# An antibody Fv against a Rosaceae receptor ligand binding region domain-containing protein

Target sequence: MAAAAAAVENTKIPVNVGVVVDLDAPSGKTYLSCIKMALQDFYASHAHFNTRLVLHTRNSNQTVVGAAAAALDLIKNVEVQAILGPETSMQASFVVNLGDEAHVPIVSFSASVPL

Starting Fv, with heavy (H:) and light (L:) chains each numbered sequentially: VH: DVQLQESGPSLVKPSQTLSLTCSVTGDSVEFQLNSWIRKFPGNRLEYMGYVDQTGEKDYNPSLKSRISITRDTSKNQYYLDLNSVTTEDTATYYCANEAALYWGQGTLVTVSA VL: DIVLTQSPATLSVTPGNSVSLSCRASQSVGNKLHWYQQKSHESPRLLIKAASNLMSGIPSRFSGSGSGTDFTLSINSVETEDFGMYFCQQSRLLRLTFGGGTKLEIK

A model of the two together, with the target as the first chain:
């Protein structure tokens, strides 16, 4: 009945995803804009999904240590299902190792780093 | 790194609208479930509701006719409006994100004549 | 909404003794049950995520167990800084919900 359906209200399941970029750099801002557009495009045709991607952004500070620390925080404290980034191949090589140990897929913005 | 800061009045008269702002740094509001939570003087927590990434809103049924949660992505802020307040709405109001991993400092709002 | 019932409402303990706090969910939340501490005049602090995962910086005397509908927060050898309110919270389904809290106080 309609009242019971309204009371249920399309209950949603949050799915945590990490994002590691250099927030202070033009490249990092560009990646965030692209991710924002992709998310908007995705939900424009998939709003009926009962999941909602929750994106958690962290700053790599353009360093390998910064990217690794960001990834560890996302894995340990947020418990993300995946990480987008980091931006550079050197950063990605370390973050992919952390992701492999934690069974968290890493989708690097660098094409030269295997997942 | 992620910080949330509540701002707004500390005193509101009955029957008026309580309006609060959450300013977010270190993360983007359009990526998050942007939530408001309040703590009553008896230490009970109430999840008031959220606005999600698509702009959809979902409010606690006990507040549904009185509450509005909105956002301004250009300012990286989101807002609480609670209409027709009574003294029973006296509480500490928190904004929170990342499934309540990060909380603001909280702001006490007293509703009295 | 998923209702979380915490017991006891108040727990009095002498420092050095151990305690267990209970949280029961009205339907299964899997492991999506989290524990918070709130001391007077402070924002809530996440202690345990996903039933049993101790957050960074939280003393090892805290531990969590359970799954589905029955969950326990354990504090081994309670210290004076541990007194305050403890809440459980579920994140299996939106809207998020909180338990009513357990007040841990000095005996």
């Amino acid at each position: 009945m309609a009242a019971a359906a309204a009371a249920v209200e399309n209950t949603k399941i949050p799915v945590n995803v990490g994002v590691v970029v250099d927030l202070d750099a033009p490249s990092g801002k560009t990646y965030l804009s692209c991710i924002k557009m992709a998310l908007q495009d995705f939900y424009a045709s998939h709003a009926h999904f009962n999941t909602r991607l929750v994106l958690h952004t962290r700053n790599s500070n353009q360093t390998v240590v910064g990217a690794a620390a960001a990834a560890l925080d996302l894995i340990k404290n947020v418990e993300v299902q995946a990480i987008l980034g980091p931006e550079t191949s050197m950063q990605a090589s370390f973050v992919v190792n952390l992701g492999d140990e934690a069974h968290v897929p890493i989708v690097s913005f660098s094409a030269s780093v295997p997942l | 790194d992620v910080q949330l800061q509540e701002s707004g009045p500390s005193l509101v008269k009955p029957s008026q609208t309580l309006s609060l702002t959450c300013s977010v740094t270190g993360d983007s509001v359009e990526f998050q479930l942007n939530s408001w939570i309040r703590k009553f003087p008896g230490n009970r927590l109430e999840y008031m509701g959220y606005v999600d990434q698509t702009g959809e809103k979902d409010y606690n049924p006990s507040l549904k006719s009185r509450i509005s949660i909105t956002r301004d992505t250009s300012k990286n802020q989101y807002y609480l409006d609670l209409n027709s307040v009574t003294t029973e709405d006296t509480a500490t109001y928190y904004c929170a994100n990342e499934a309540a991993l990060y909380w603001g400092q909280g702001t006490l709002v007293t509703v009295s004549a | 909404d998923i209702v979380l019932t915490q017991s006891p409402a108040t727990l009095s303990v002498t420092p050095g003794n151990s305690v267990s706090l209970s949280c029961r969910a009205s339907q299964s939340v899997g492991n999506k049950l989290h524990w918070y501490q709130q001391k007077s005049h402070e924002s809530p602090r996440l202690l345990i995520k996903a039933a049993s995962n101790l957050m960074s910086g939280i003393p090892s005397r805290f531990s969590g167990s359970g799954s589905g509908t029955d969950f326990t927060l354990s504090i081994n050898s309670v210290e004076t800084e541990d007194f305050g309110m403890y809440f459980c919270q579920q994140s299996r389904l939106l809207r998020l919900t909180f338990g009513g809290g357990t007040k841990l106080e000095i005996k």

All structures and binding effects described here are computed predictions, not laboratory measurements.

## CDR-L3 and the N-terminal loop

The predicted effect of L:L93K on binding is detrimental. The leucine rests against target T11 (unprefixed residues are the target's), whereas the lysine variant cannot be placed reliably. A positive charge may be unwelcome so near K12.

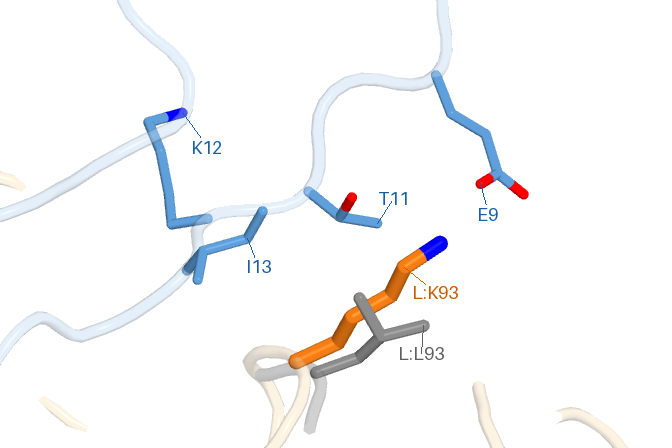
L:L93K near T11 and K12, with the old side chain gray, the new one orange and target residues blue. Only one of the repeated predictions is pictured each time, with dashes for its possible hydrogen bonds; the text follows the consensus of the predictions, so the two can differ.

## CDR-H1, CDR-H2 and the helix face

Against the starting design, the H:F31L+H:Q53V variant wins on predicted affinity and becomes the parent sequence. In CDR-H1, leucine keeps the packing on K36 and L55 and the backbone hydrogen bond to L55, but loses L32 and I35. In CDR-H2, valine trades contact with L39 and a hydrogen bond to the L53 backbone for nonpolar packing on Y43. Neither mutation can be credited alone.

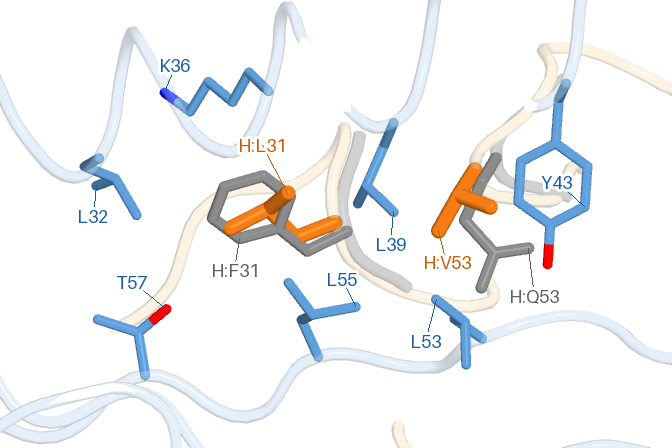
H:F31L+H:Q53V near K36, L39, Y43 and L55.

Our model suggests that H:L31E greatly hinders recognition of the target. No dependable pose remains. Although glutamate could in principle pair with K36, this site probably needs a hydrophobic group to cover L55 and the lysine's aliphatic stem.

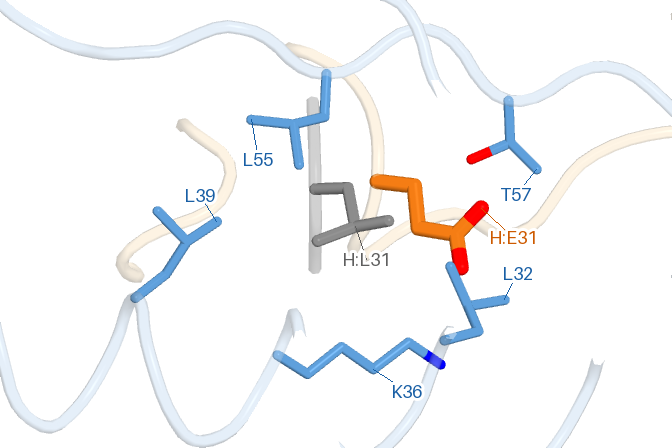
H:L31E, laid onto the parent's pose, near K36 and L55.

The expected effect of H:L31F+H:Y102I+L:N53E is that binding gets weaker, again without a trustworthy pose. Phenylalanine fitted in the starting design, so suspicion falls on the other two mutations. Isoleucine in CDR-H3 cannot make the tyrosine's hydrogen bond to R58, and glutamate in CDR-L2 replaces a hydrogen-bond partner of E79 with a like charge.

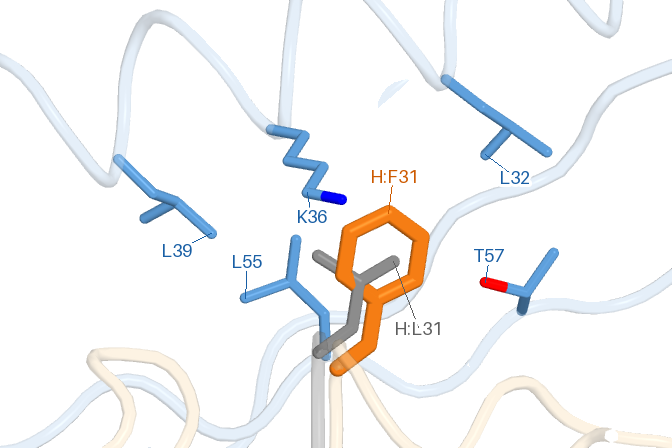
H:L31F near L32, K36 and L55.

## CDR-L2, CDR-H3 and the K76–V78 patch

Predicted affinity after H:K57R+H:L101V+L:S56R stands about level with that of the parent sequence. Position H:57 makes no steady contact either way, the shorter valine loses V78, and L:R56 gives up the serine's hydrogen bond to K76. The pose shifts, and new CDR-L3 contacts with T11 and I13 may offset these losses.

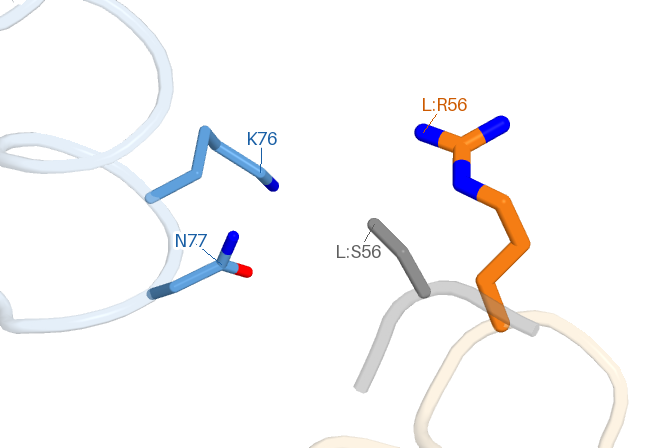
L:S56R near K76 and N77.

The computed effect of L:S56D on binding is neutral. The hydrogen bond to K76 becomes a salt bridge, but an exposed ion pair often barely repays the cost of displacing water.

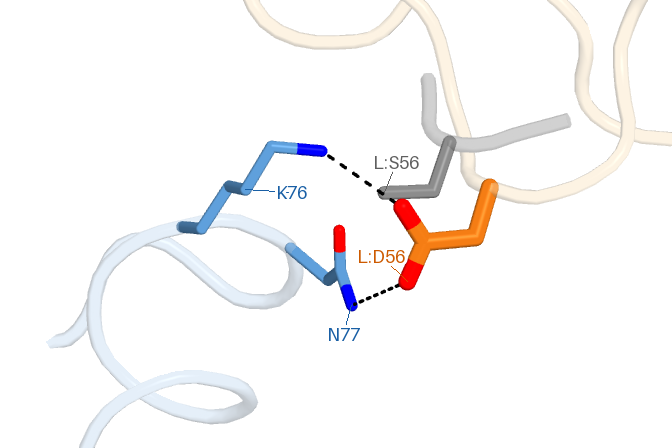
L:S56D near K76 and N77.

Against the parent sequence, the H:A99L variant wins on predicted affinity by a wide margin and is carried forward. This CDR-H3 alanine has no steady contact, while leucine reaches P14 on a target strand, plausibly burying nonpolar surface that was left uncovered. The pose also shifts: H:L31 leaves K36 and its backbone bond to L55, packs on L23 and T57, and hydrogen-bonds to T57.

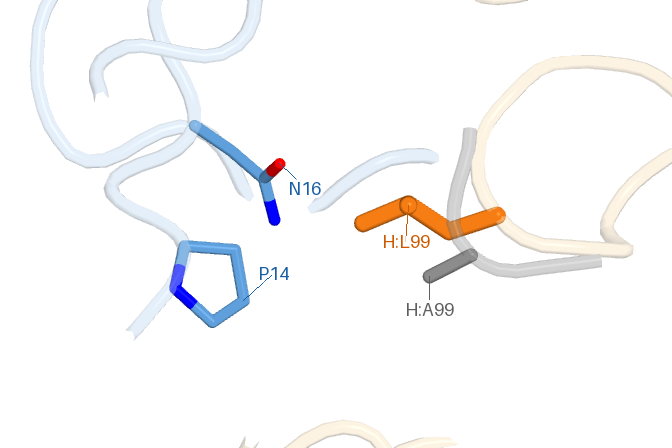
H:A99L near P14 and N16.

Our model suggests that H:L101F strongly hinders recognition. In this parent the leucine only grazes N77 and V78, and phenylalanine finds no steady contact. Elsewhere, H:V53 loses its packing on K36 and L:K49 its packing on E79. The ring may not fit this pose, though the contacts hardly explain so large a drop.

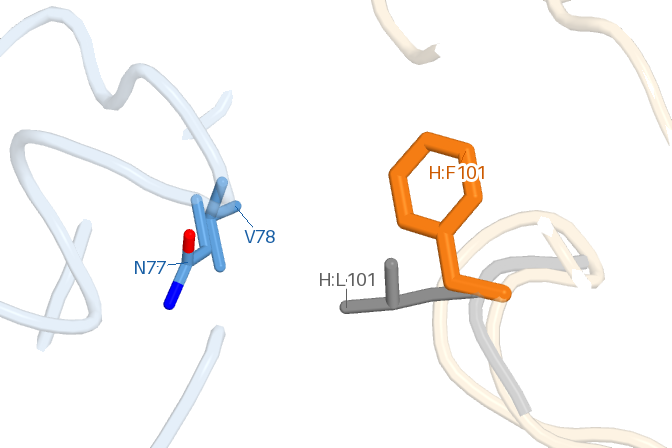
H:L101F near N77 and V78.

## The heavy-chain loops across helix and strands

The expected effect of H:L31Y+H:Y102D is that binding gets neither stronger nor weaker. Tyrosine keeps both the packing and the backbone hydrogen bond at T57, exchanging L23 for L32, so an aromatic seems acceptable here. H:Y102 only brushes R58 and D73 in this pose, leaving little for the aspartate to lose.

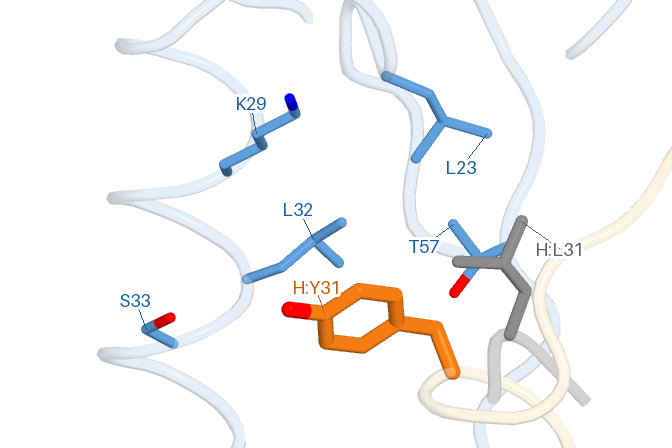
H:L31Y near L23, L32 and T57.

Modelled affinity after H:D52Y+L:R92F is roughly level with that of the parent sequence. In CDR-H2, tyrosine replaces a salt bridge to R52 with packing on Y43, R52 and L53 and a hydrogen bond to the L53 backbone. In CDR-L3, phenylalanine only skims I13, where arginine packed. The pose shifts, returning H:L31 from T57 to K36, and the gains and losses appear to cancel.

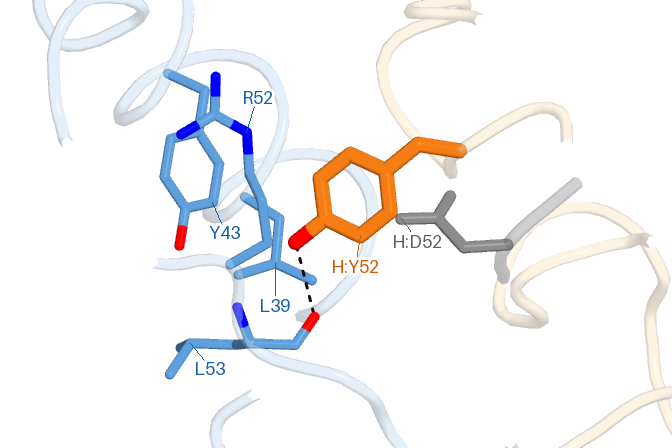
H:D52Y near Y43, R52 and L53.

The predicted effect of H:T54V on binding is unfavorable. This CDR-H2 threonine packs on L39 and Q40, and hydrogen-bonds to R52 and, through its backbone, to Q40. The similarly shaped valine keeps the packing and adds Y43 but makes neither bond, suggesting that the hydroxyl is useful in this parent.

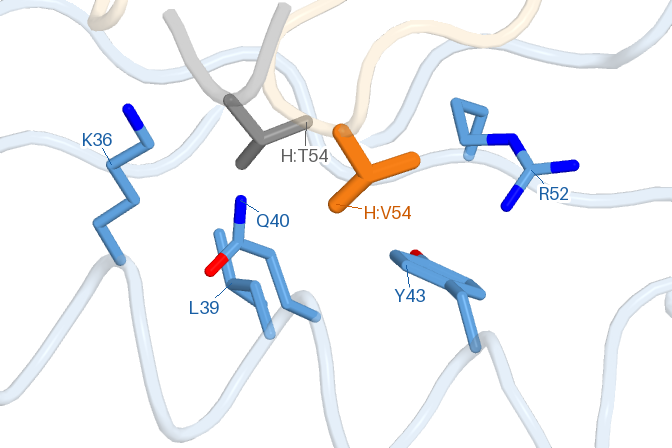
H:T54V near L39, Q40, Y43 and R52.

Against the parent sequence, the H:L101V variant loses on computed affinity. Valine lacks even the leucine's light touch on N77 and V78, and CDR-H1 loses hydrogen bonds to T57. Trimming this side chain may unsettle the wider fit.

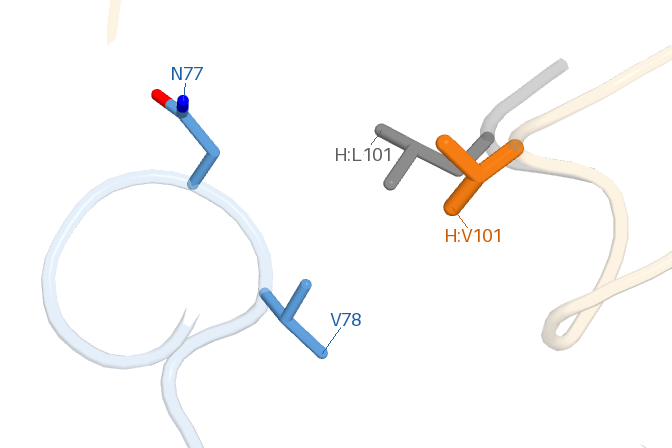
H:L101V near N77 and V78.

Our model suggests that H:T54P+H:L99Y+L:R95K hinders recognition. Proline packs on Y43 and R52 but loses the threonine's hydrogen bonds and its contact with L39 and Q40. Tyrosine keeps P14 and adds a hydrogen bond to N16, while the CDR-L3 lysine touches N10 instead of T11. The cost at H:54 echoes the valine variant, but the blame cannot be divided.

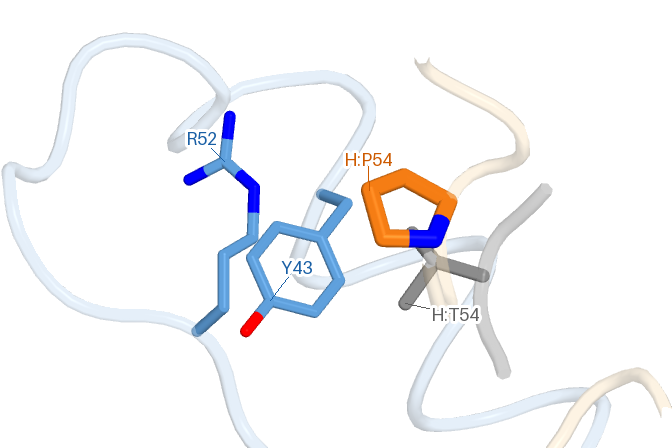
H:T54P near Y43 and R52, with the old binder laid onto the new pose.

The predicted effect of H:D27P+H:E98R+H:Y102L is that binding gets weaker. Positions H:27 and H:102 have only marginal contacts to begin with. H:E98 in CDR-H3, however, packs on and hydrogen-bonds to H56 and forms a salt bridge with R58. Arginine scarcely reaches H56, and the pose shifts. Reversing the charge opposite R58 is the most plausible cause, though it is not tested alone.

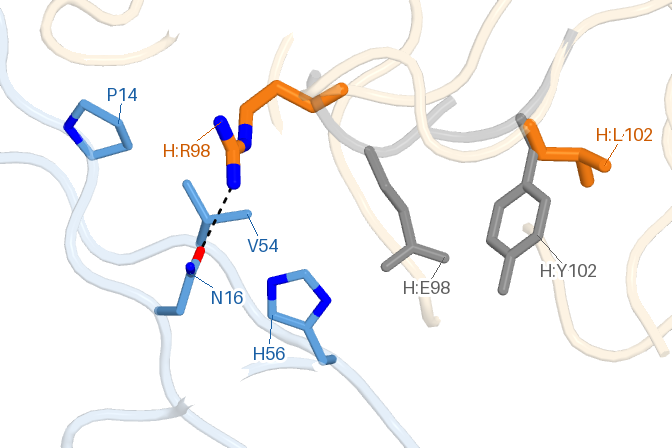
H:E98R+H:Y102L near V54 and H56, with the old binder laid onto the new pose.

Predicted affinity after H:Q32N falls below that of the parent sequence. The CDR-H1 glutamine hydrogen-bonds to the T57 backbone. Asparagine offers the same amide on a shorter arm and apparently cannot span the gap, and neighboring H:L31 loses its bond to T57 too.

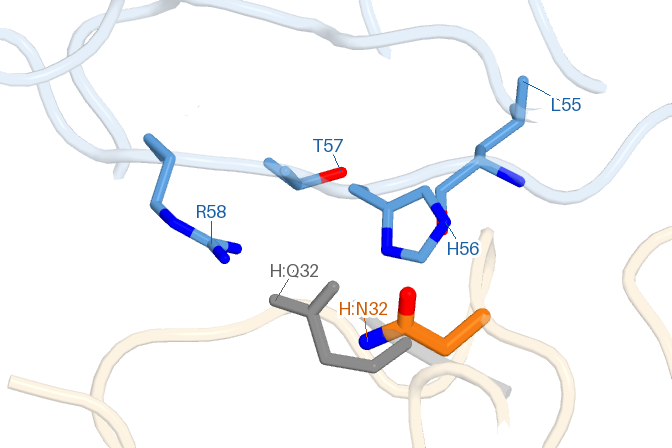
H:Q32N near L55, H56 and T57.

## The helix face and the K76–V78 patch together

The modelled effect of H:L31F+H:A100L+H:L101F on binding is favorable, and this variant becomes the parent sequence. H:F31 leaves L23 and T57 to lie on helix residues L32, S33 and K36. H:L100, like the alanine, makes no steady contact, but H:F101 now packs on N77 and V78, and H:L99 gains V54. The gain comes despite losing H:Q32's bond to T57. Since H:L101F alone was predicted to be very costly, its fit evidently depends on its companions, perhaps through a reshaping of CDR-H3 by H:L100.

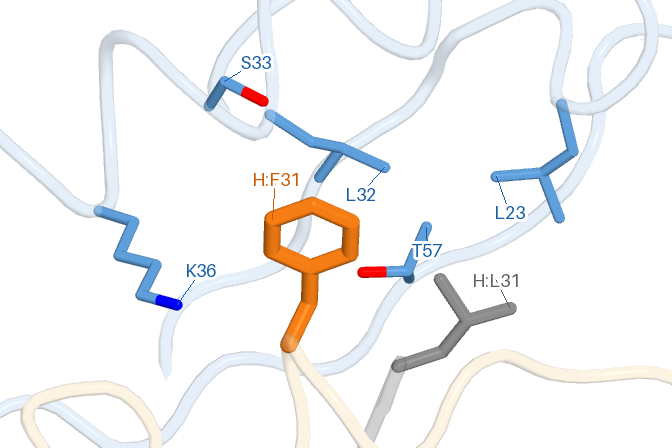
H:L31F near L23, L32, S33, K36 and T57.

Against this parent, the H:T54I+H:F101L variant ties on predicted affinity. Isoleucine adds Y43 to the packing on L39 and Q40 but drops the hydrogen bond to R52, and H:D52 loses its salt bridge there. Leucine gives up N77 and V78. The contacts do not fully explain the tie, but neither threonine nor phenylalanine looks indispensable in this background.

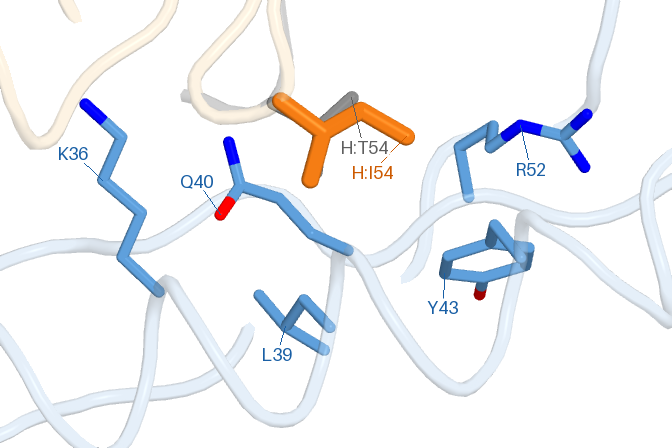
H:T54I near L39, Q40, Y43 and R52.

Our model suggests that L:M55L does not appreciably affect recognition. The CDR-L2 methionine packs on N77, whereas leucine only brushes K76 and N77. A new hydrogen bond from H:Y102 to R58 may compensate.

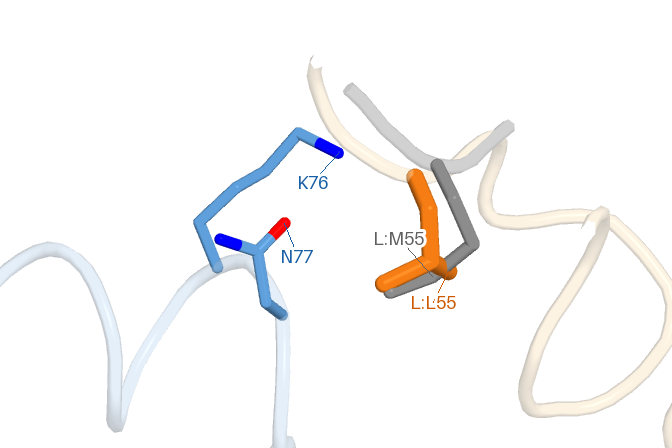
L:M55L near K76 and N77.

## What the target wants

The best design carries H:Q53V+H:A99L+H:A100L+H:L101F, with H:31 back at its original phenylalanine. It is predicted to bind far better than the starting design, with a confidently modelled interface.

Final sequence: VH: DVQLQESGPSLVKPSQTLSLTCSVTGDSVEFQLNSWIRKFPGNRLEYMGYVDVTGEKDYNPSLKSRISITRDTSKNQYYLDLNSVTTEDTATYYCANELLFYWGQGTLVTVSA VL: DIVLTQSPATLSVTPGNSVSLSCRASQSVGNKLHWYQQKSHESPRLLIKAASNLMSGIPSRFSGSGSGTDFTLSINSVETEDFGMYFCQQSRLLRLTFGGGTKLEIK

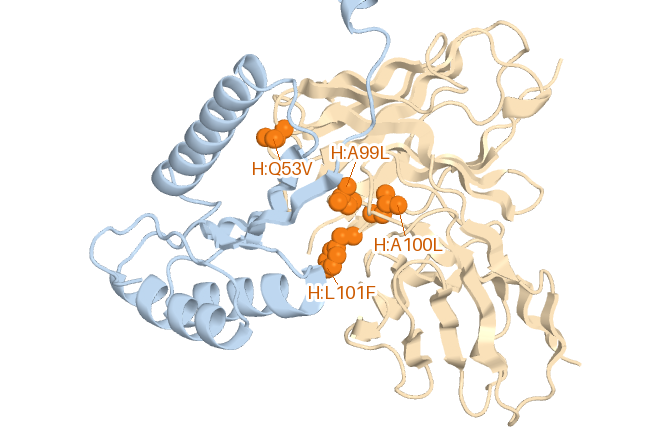
The final complex, with the target pale blue, the binder pale orange and side chains that differ from the start as orange spheres.

The predictions favor hydrophobic side chains at two heavy-chain positions above all. Leucine at H:99, covering P14 and V54, is the one mutation that gives a large gain alone. At H:31, leucine or an aromatic is accommodated, with phenylalanine lying on L32, S33 and K36. Phenylalanine at H:101 covers N77 and V78, but does so only alongside H:F31 and H:L100.

Around this packing, the favored design sets acids against the target's basic residues: H:E30 at K36, H:D52 at R52 and H:E98 at R58. H:T54 combines helix packing with a hydrogen bond to R52, although isoleucine is tolerated there when paired with H:F101L. On the light chain, L:L93 and L:L94 hold the T11–P14 stretch and polar L:N53 engages K76 and E79, while L:55 and L:56 accept some variation.

The predictions argue against glutamate at H:31, lysine at L:93, and the single changes H:Q32N, H:T54V, H:L101V and H:L101F in the parent where each was tried. Less certainly, since they appear only in combinations, they disfavor a positive charge at H:98 and a negative one at L:53.